Biochemist: How does a nanobody grip a surface where greasy side chains sit among acids and arginines, many of them on loops? That is the problem at this site on acyl-CoA thioesterase.

The target sequence is: MTAEAPTAPALSHGRLVPVTVHFDDLDALGLLHNARYPVMVERAWTELWAGHGVRFEGDWEAAGDACNAVRELTIGYEAPVTRPGAYAVHLWLDRLGTTGLTYGFRFCSADGATTYARGTRVLVRLDARTLRPAPWSEAFRTAGRALLRPAD

The starting nanobody is: QVQLQESGGGLVQAGGSLRLSCTASGRTFSIYTMGWFRQAPGKEREFVATVSSNGSKTDYADSVKGRFTISRDNAKNTVYLQMNSLKPEDTAVYYCAAFKKLGGSFTIIELYWGQGTQVTVSS

Predicted starting complex, target first:
């Protein structure tokens, strides 16, 4: 019998997106700096949507659903990250509106078992030509519905 | 946190040229993508041009391509819009914008606007 860690708990909702913590992400105390978590969460979010054809690169006017603004970020830090290596971001939607959404996140171990930080981010989709709120595309909404957290 | 001040607007005849300037104060200018938007009377604000933080990538609205050039001087914390071959439909208030984007994405985490400068093109 090996002393291997138990298998990860099954997710009840959302997706795990792999991320890597590099040695140079750690601060002088050997901890993942608090400012790195939001950046890593956004990268995981971008990666998730690239798989659904949302382009985060290209010409300004062609940005589509990728053109959005962060209205709010809430993050709670639960345990320190002290080692480089493989981790994950657990992502789901709490709300999907016409021009906005709220997504939840959990920065966790690669298997999802240990939580290091969690929170939410509110996005407003923008028309890149006007920078006013605009509806998410139907393709985006369809993919997003699959990520909605079930109601209590 | 970032304050933007436009200058260089005014009255010009069709076919003429103007150069708009926008100077930033507050935070480090070199981390922002800079842009110009405009709003004509009775119309929605519209995109004109953007320039990346290091100046290497520019984008233009189709209506201004070939006539307008955006550039920046990070040492002077200033972005410019050179407007040539002006037409009466270019008449608008021109707004400078500064964007802090997350990664290389179009997700905006900070957005600042200037007060605007009037450009009037007479026929």
């Amino acid at each position: 019998m090996t002393a291997e860690a138990p298998t990860a708990p099954a997710l009840s909702h959302g997706r795990l997106v792999p991320v890597t913590v590099h040695f140079d992400d750690l601060d002088a105390l050997g901890l993942l700096h608090n400012a790195r978590y939001p950046v890593m969460v956004e990268r995981a979010w971008t990666e998730l949507w690239a798989g659904h054809g949302v382009r985060f690169e290209g010409d300004w006017e062609a940005a589509g659903d990728a053109c959005n603004a962060v209205r709010e970020l809430t993050i709670g830090y639960e345990a320190p990250v002290t080692r480089p290596g493989a981790y994950a971001v657990h992502l789901w939607l709490d709300r999907l509106g016409t021009t906005g959404l709220t997504y939840g996140f959990r920065f966790c171990s690669a298997d999802g078992a240990t939580t290091y930080a969690r929170g939410t981010r509110v996005l407003v989709r923008l028309d890149a030509r006007t920078l006013r709120p605009a509806p998410w595309s139907e393709a985006f909404r369809t993919a997003g519905r699959a990520l909605l957290r079930p109601a209590d | 946190q970032v304050q933007l001040q436009e200058s260089g607007g005014g009255l010009v005849q069709a076919g003429g040229s103007l150069r708009l300037s926008c100077t930033a104060s507050g935070r480090t200018f070199s981390i922002y993508t800079m842009g110009w938007f405009r709003q004509a009377p009775g119309k929605e604000r519209e995109f004109v041009a953007t320039v990346s933080s290091n100046g290497s990538k520019t984008d233009y609205a189709d209506s201004v391509k070939g006539r307008f050039t955006i550039s920046r001087d990070n040492a002077k914390n200033t972005v410019y819009l050179q407007m040539n071959s002006l037409k009466p439909e270019d008449t608008a208030v021109y707004y400078c914008a500064a964007f802090k984007k997350l990664g290389g994405s179009f997700t905006i985490i900070e957005l600042y606007w200037g007060q605007g400068t009037q450009v009037t093109v007479s026929s």

Structural biologist: It has to cover the hydrophobic groups while leaving the charges water or a partner. Every structure and binding outcome here is a computer prediction, not a measurement. Numbering runs sequentially along each chain, with no antibody scheme, and each design is compared with the parent sequence, the best so far.

Biochemist: Is T50->S/F106->S an upgrade?

Structural biologist: No, a large predicted downgrade. Binder T50, in CDR2, rests on target W60, while F106, in CDR3, nestles among target F56, W60, A63, A66 and C67. Serines probably cover this patch poorly, though the variant cannot be placed reliably.

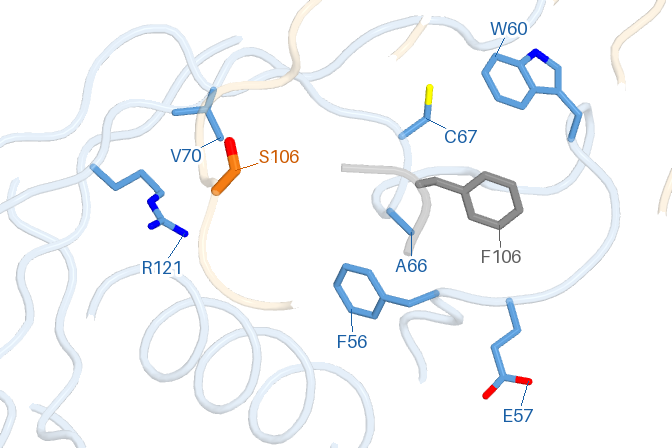
F106->S overlaid on the parent's pose near target F56, W60 and C67, with the old side chain gray, the new orange and target residues blue. The close-ups each come from a single predicted structure, whose polar contacts are dashed; the discussion ignores those that don't recur across predictions.

Biochemist: Does D59->N/S105->R enhance affinity?

Structural biologist: No, predicted affinity is comparable, so the parent stays. Binder D59, in CDR2, lies near the target's own D59. Asparagine removes that like-charge pairing and hydrogen-bonds to the target's W60 backbone. In CDR3, S105 grazes target E42, whereas arginine leans on target T46. These contacts bring no evident net gain.

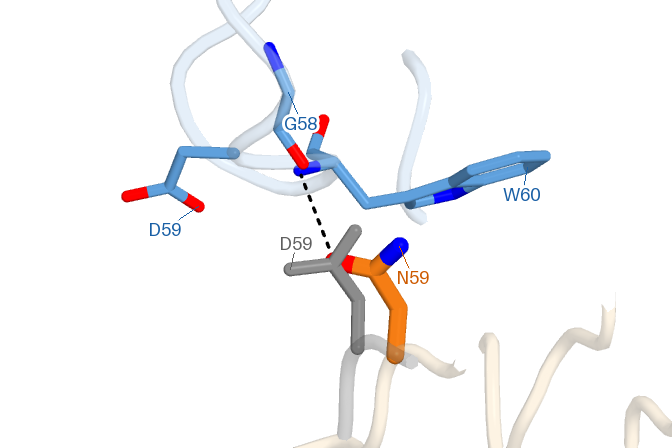
Binder D59->N beside target G58, D59 and W60.

Biochemist: With D59->P/S105->G, should we expect improvement?

Structural biologist: Yes, improvement is expected, and both changes carry forward. Proline keeps contact with target W60 without the acid, while glycine just brushes target F56. Charge relief alone seems insufficient, since the asparagine design offers that too, so loop shape may contribute.

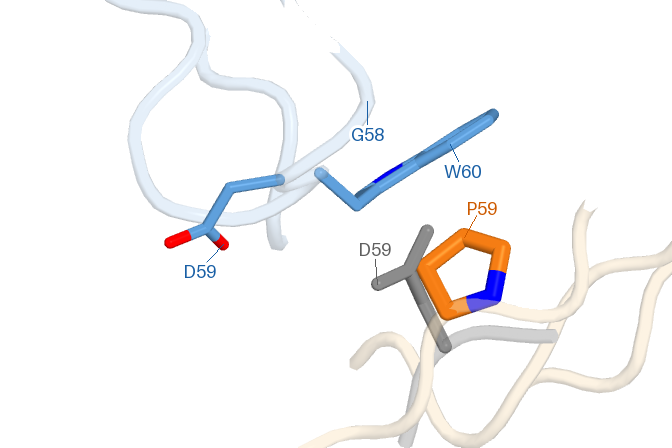
Binder D59->P beside target G58, D59 and W60.

Biochemist: Does F99->N/K101->Y/L102->F bind more tightly than the parent sequence?

Structural biologist: No, predicted binding is much weaker, with no dependable pose. In the parent's CDR3, F99 bridges target W60 and L131, K101 skims target F56, and L102 lies against target E42. Losing the aromatic bridge is a plausible cause, but the changes aren't separable.

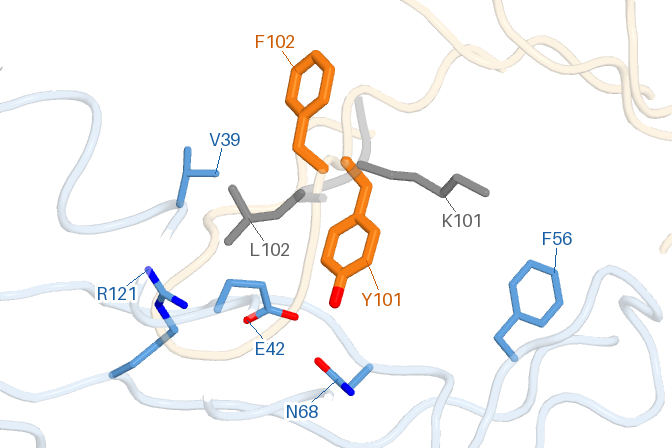
K101->Y/L102->F overlaid on the parent's pose near target E42, F56 and N68.

Biochemist: How does F106->G/I109->D compare with the parent?

Structural biologist: It is modelled to bind far more weakly, and its position is uncertain. Glycine deletes the ring lying against target F56 and W60, while aspartate puts charge where CDR3's I109 meets target V70. Either could be costly in this parent.

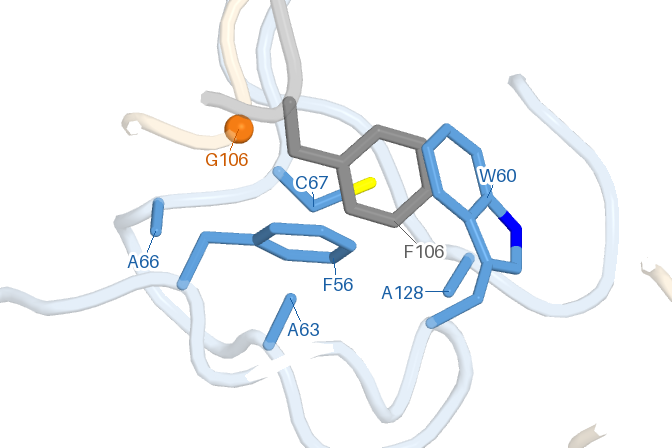
F106->G beside target F56, W60 and C67.

Biochemist: How's binding affected by K101->H/L102->V/I109->W?

Structural biologist: Very negatively, the prediction says. The parent residues graze target F56 and contact E42 and V70, respectively. Valine shortens the reach and tryptophan may crowd its neighbors, but without a credible pose that is conjecture.

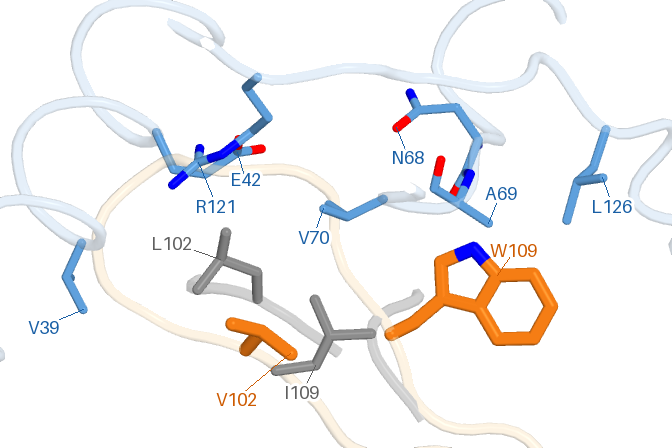
L102->V/I109->W overlaid on the parent's pose near target E42, N68 and V70.

Biochemist: Is T50->I/F99->N/G105->K an upgrade?

Structural biologist: No, a steep computed downgrade, with no settled placement. Binder T50 and F99 both touch target W60, so altering them may spoil its seat. Lysine also adds bulk and charge where glycine brushes target F56.

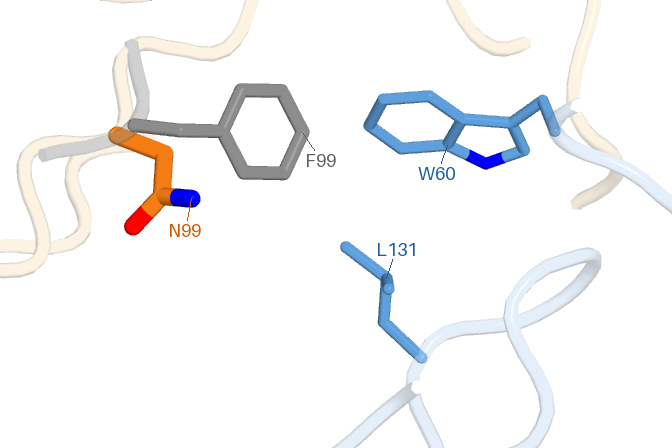
F99->N overlaid on the parent's pose near target W60 and L131.

Biochemist: Does T50->Y/I108->L show enhanced affinity?

Structural biologist: No, predicted affinity is greatly diminished. CDR3's I108 pairs its backbone with target strand residues N68 and V70 and rests against A69. Leucine might support that extended shape less well, or tyrosine at binder position 50 might crowd target W60. No reliable structure distinguishes these possibilities.

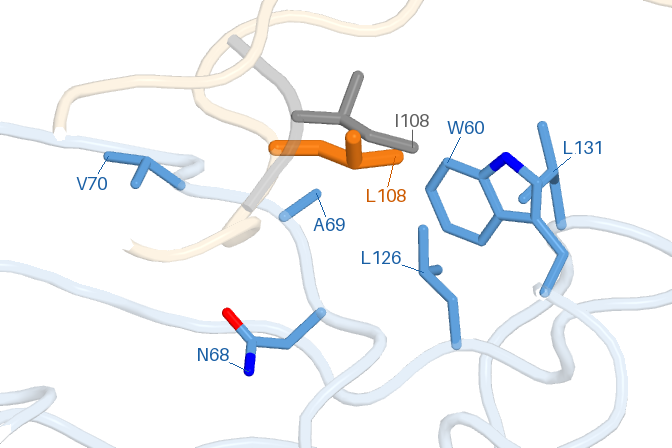
I108->L beside target N68, A69 and V70.

Biochemist: Should we expect P59->L/L102->Y/T107->G to improve the binder?

Structural biologist: No, expect a sharp decline. CDR3's T107 hydrogen-bonds to target E42 and N68, and glycine has no hydroxyl to offer. The other changes enlarge residues touching target W60 and E42. Any could contribute, and the variant's pose is unresolved.

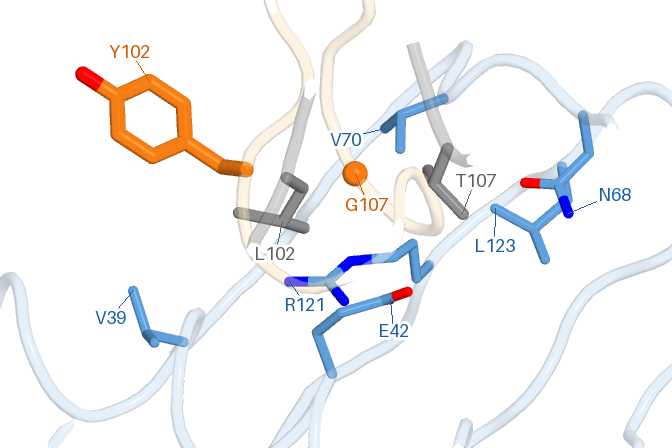
L102->Y/T107->G overlaid on the parent's pose near target E42, N68 and V70.

Biochemist: Does F106->G/I109->T bind more tightly?

Structural biologist: No, modelled binding is far weaker. Binder G106 only skims the patch that phenylalanine fills and loses the backbone hydrogen bond to target N68. Threonine scarcely reaches target V70, where isoleucine fits closely. Apparently nothing here compensates.

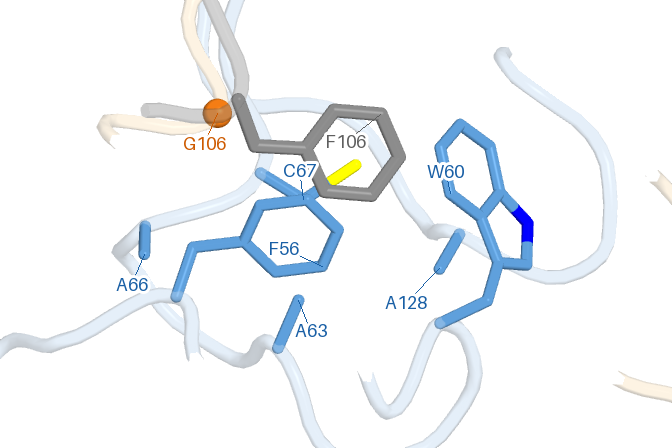
F106->G with target F56, A66 and C67.

Biochemist: How does S53->R/K101->L compare with the parent sequence?

Structural biologist: It is predicted to bind more tightly and becomes the parent. The contacts don't explain why. Binder position 53, in CDR2, has no persistent target contact before or after, and position 101 gives up its faint touch on target F56. Binder L111 also loosens from target L131.

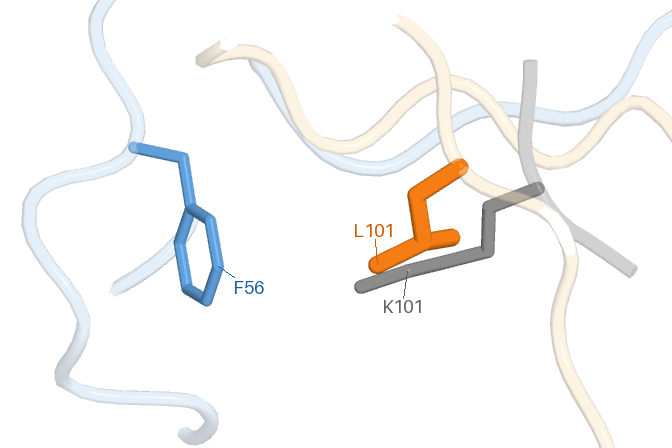
K101->L shown with target F56.

Biochemist: How's binding affected by T33->I/F99->L/F106->W?

Structural biologist: Negatively, by a wide predicted margin. CDR1's T33 grazes target W60, and binder F99 and F106 both press against it. The replacements are all hydrophobic, yet no convincing pose emerges, suggesting that shape matters as well as greasiness.

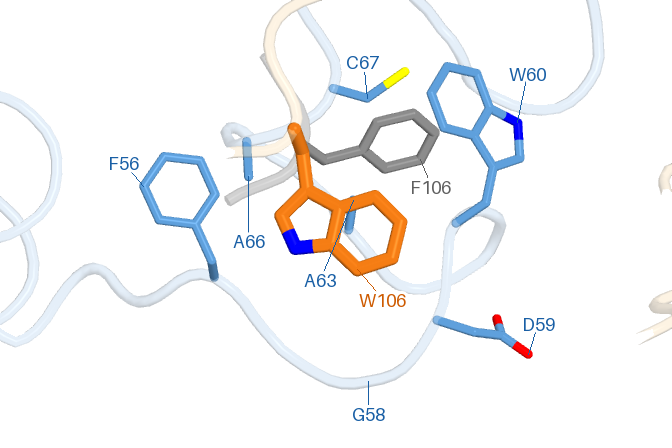
F106->W beside target F56, W60 and A66.

Biochemist: Is G105->E/L111->G an upgrade?

Structural biologist: No, a major predicted downgrade, with no trustworthy placement. Binder G105 only brushes target T46 and F56, and L111 hardly reaches target L131, so lost contacts explain little. Moving glycine's flexibility elsewhere might distort CDR3.

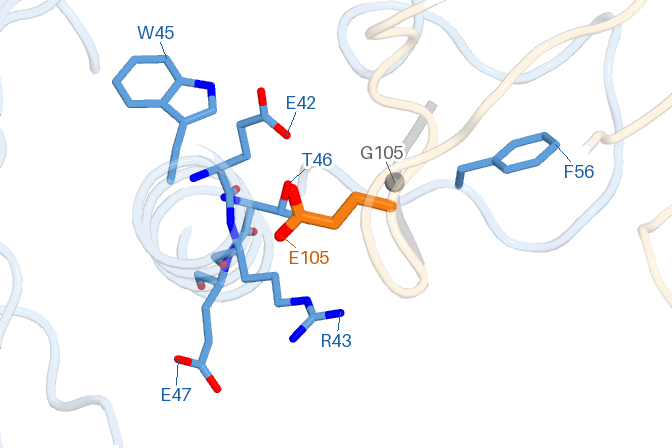
G105->E overlaid on the parent's pose near target E42, T46 and F56.

Biochemist: Does T50->P/G104->L/T107->N enhance affinity?

Structural biologist: No, computed affinity is much diminished. Binder T50 contacts target W60, CDR3's G104 skims target F56, and T107 hydrogen-bonds to target N68. Adding proline and removing glycine both restrict the backbone, and asparagine may misplace that bond, but the new geometry is uncertain.

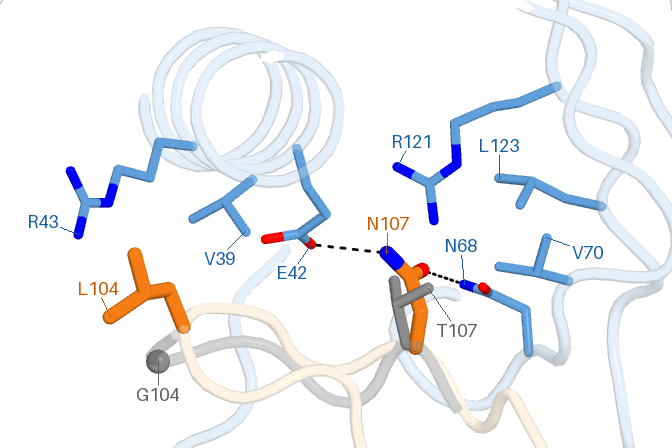
G104->L/T107->N near target E42, R43 and N68.

Biochemist: If we introduce P59->D/F106->G/I109->D, should we expect improvement?

Structural biologist: Yes, improvement is expected, and all three are kept. Restored binder D59 again approaches target D59, but now hydrogen-bonds to the backbone of target W60 and E61, which proline's side chain cannot do. Binder G106 and D109 retain only glancing contacts, around target F56 and V70 respectively. That same pair fares badly alongside binder P59, S53 and K101, so D59, R53, L101 or some combination presumably makes the difference.

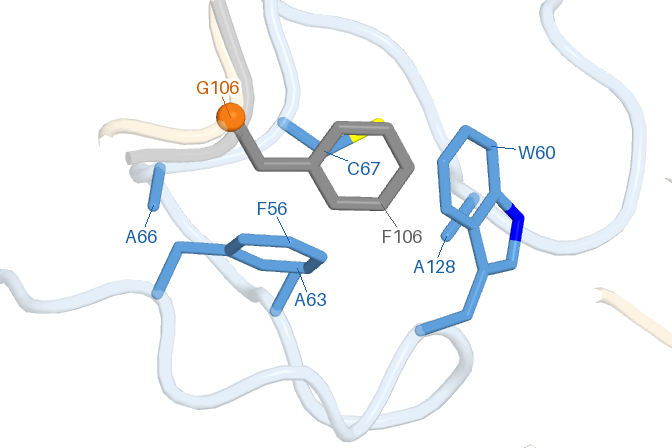
F106->G near target F56, W60 and A128.

Biochemist: Which design is best overall?

Structural biologist: That one, which carries S53->R/K101->L/S105->G/F106->G/I109->D relative to the start. It is predicted to bind far better than the starting nanobody, with a confidently modelled interface.

Its sequence is: QVQLQESGGGLVQAGGSLRLSCTASGRTFSIYTMGWFRQAPGKEREFVATVSRNGSKTDYADSVKGRFTISRDNAKNTVYLQMNSLKPEDTAVYYCAAFKLLGGGGTIDELYWGQGTQVTVSS

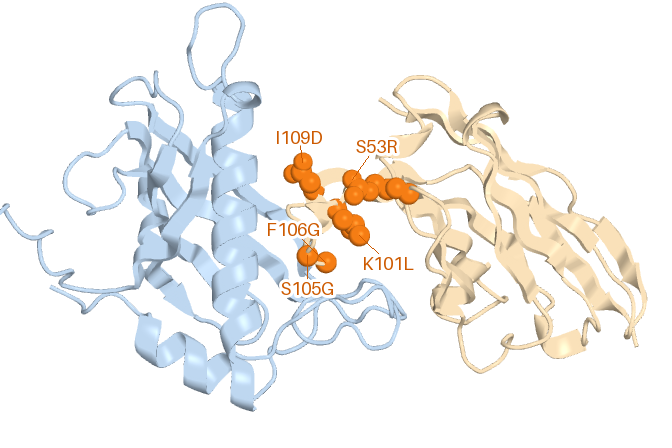
The whole final complex, with the target pale blue, the binder pale orange and side chains that differ from the start as orange spheres.

Biochemist: So what does this target want from a binder?

Structural biologist: The predictions favor cover for two hydrophobic loop residues. Target W60 takes binder F47, F99 and the compact T50, while target L131 takes the aromatic F37, F99 and W113. Framework acids E44 and E46 form salt bridges with target R132 and R129, although no design varies the framework.

In CDR3, they favor I108 pairing its backbone with target N68 and V70, a small hydroxyl-bearing T107 bonding to target E42 and N68, and an aliphatic L102 against target E42. Glycine suits binder position 105, and aspartate at 59 can bond to the target backbone despite the nearby acid.

They disfavor every design that alters binder T50, F99, L102, T107 or I108, though none changes alone. They also warn against stripping the hydrophobic side chains from binder positions 106 and 109 by themselves: that loss is favored only in the company of binder R53, D59 and L101.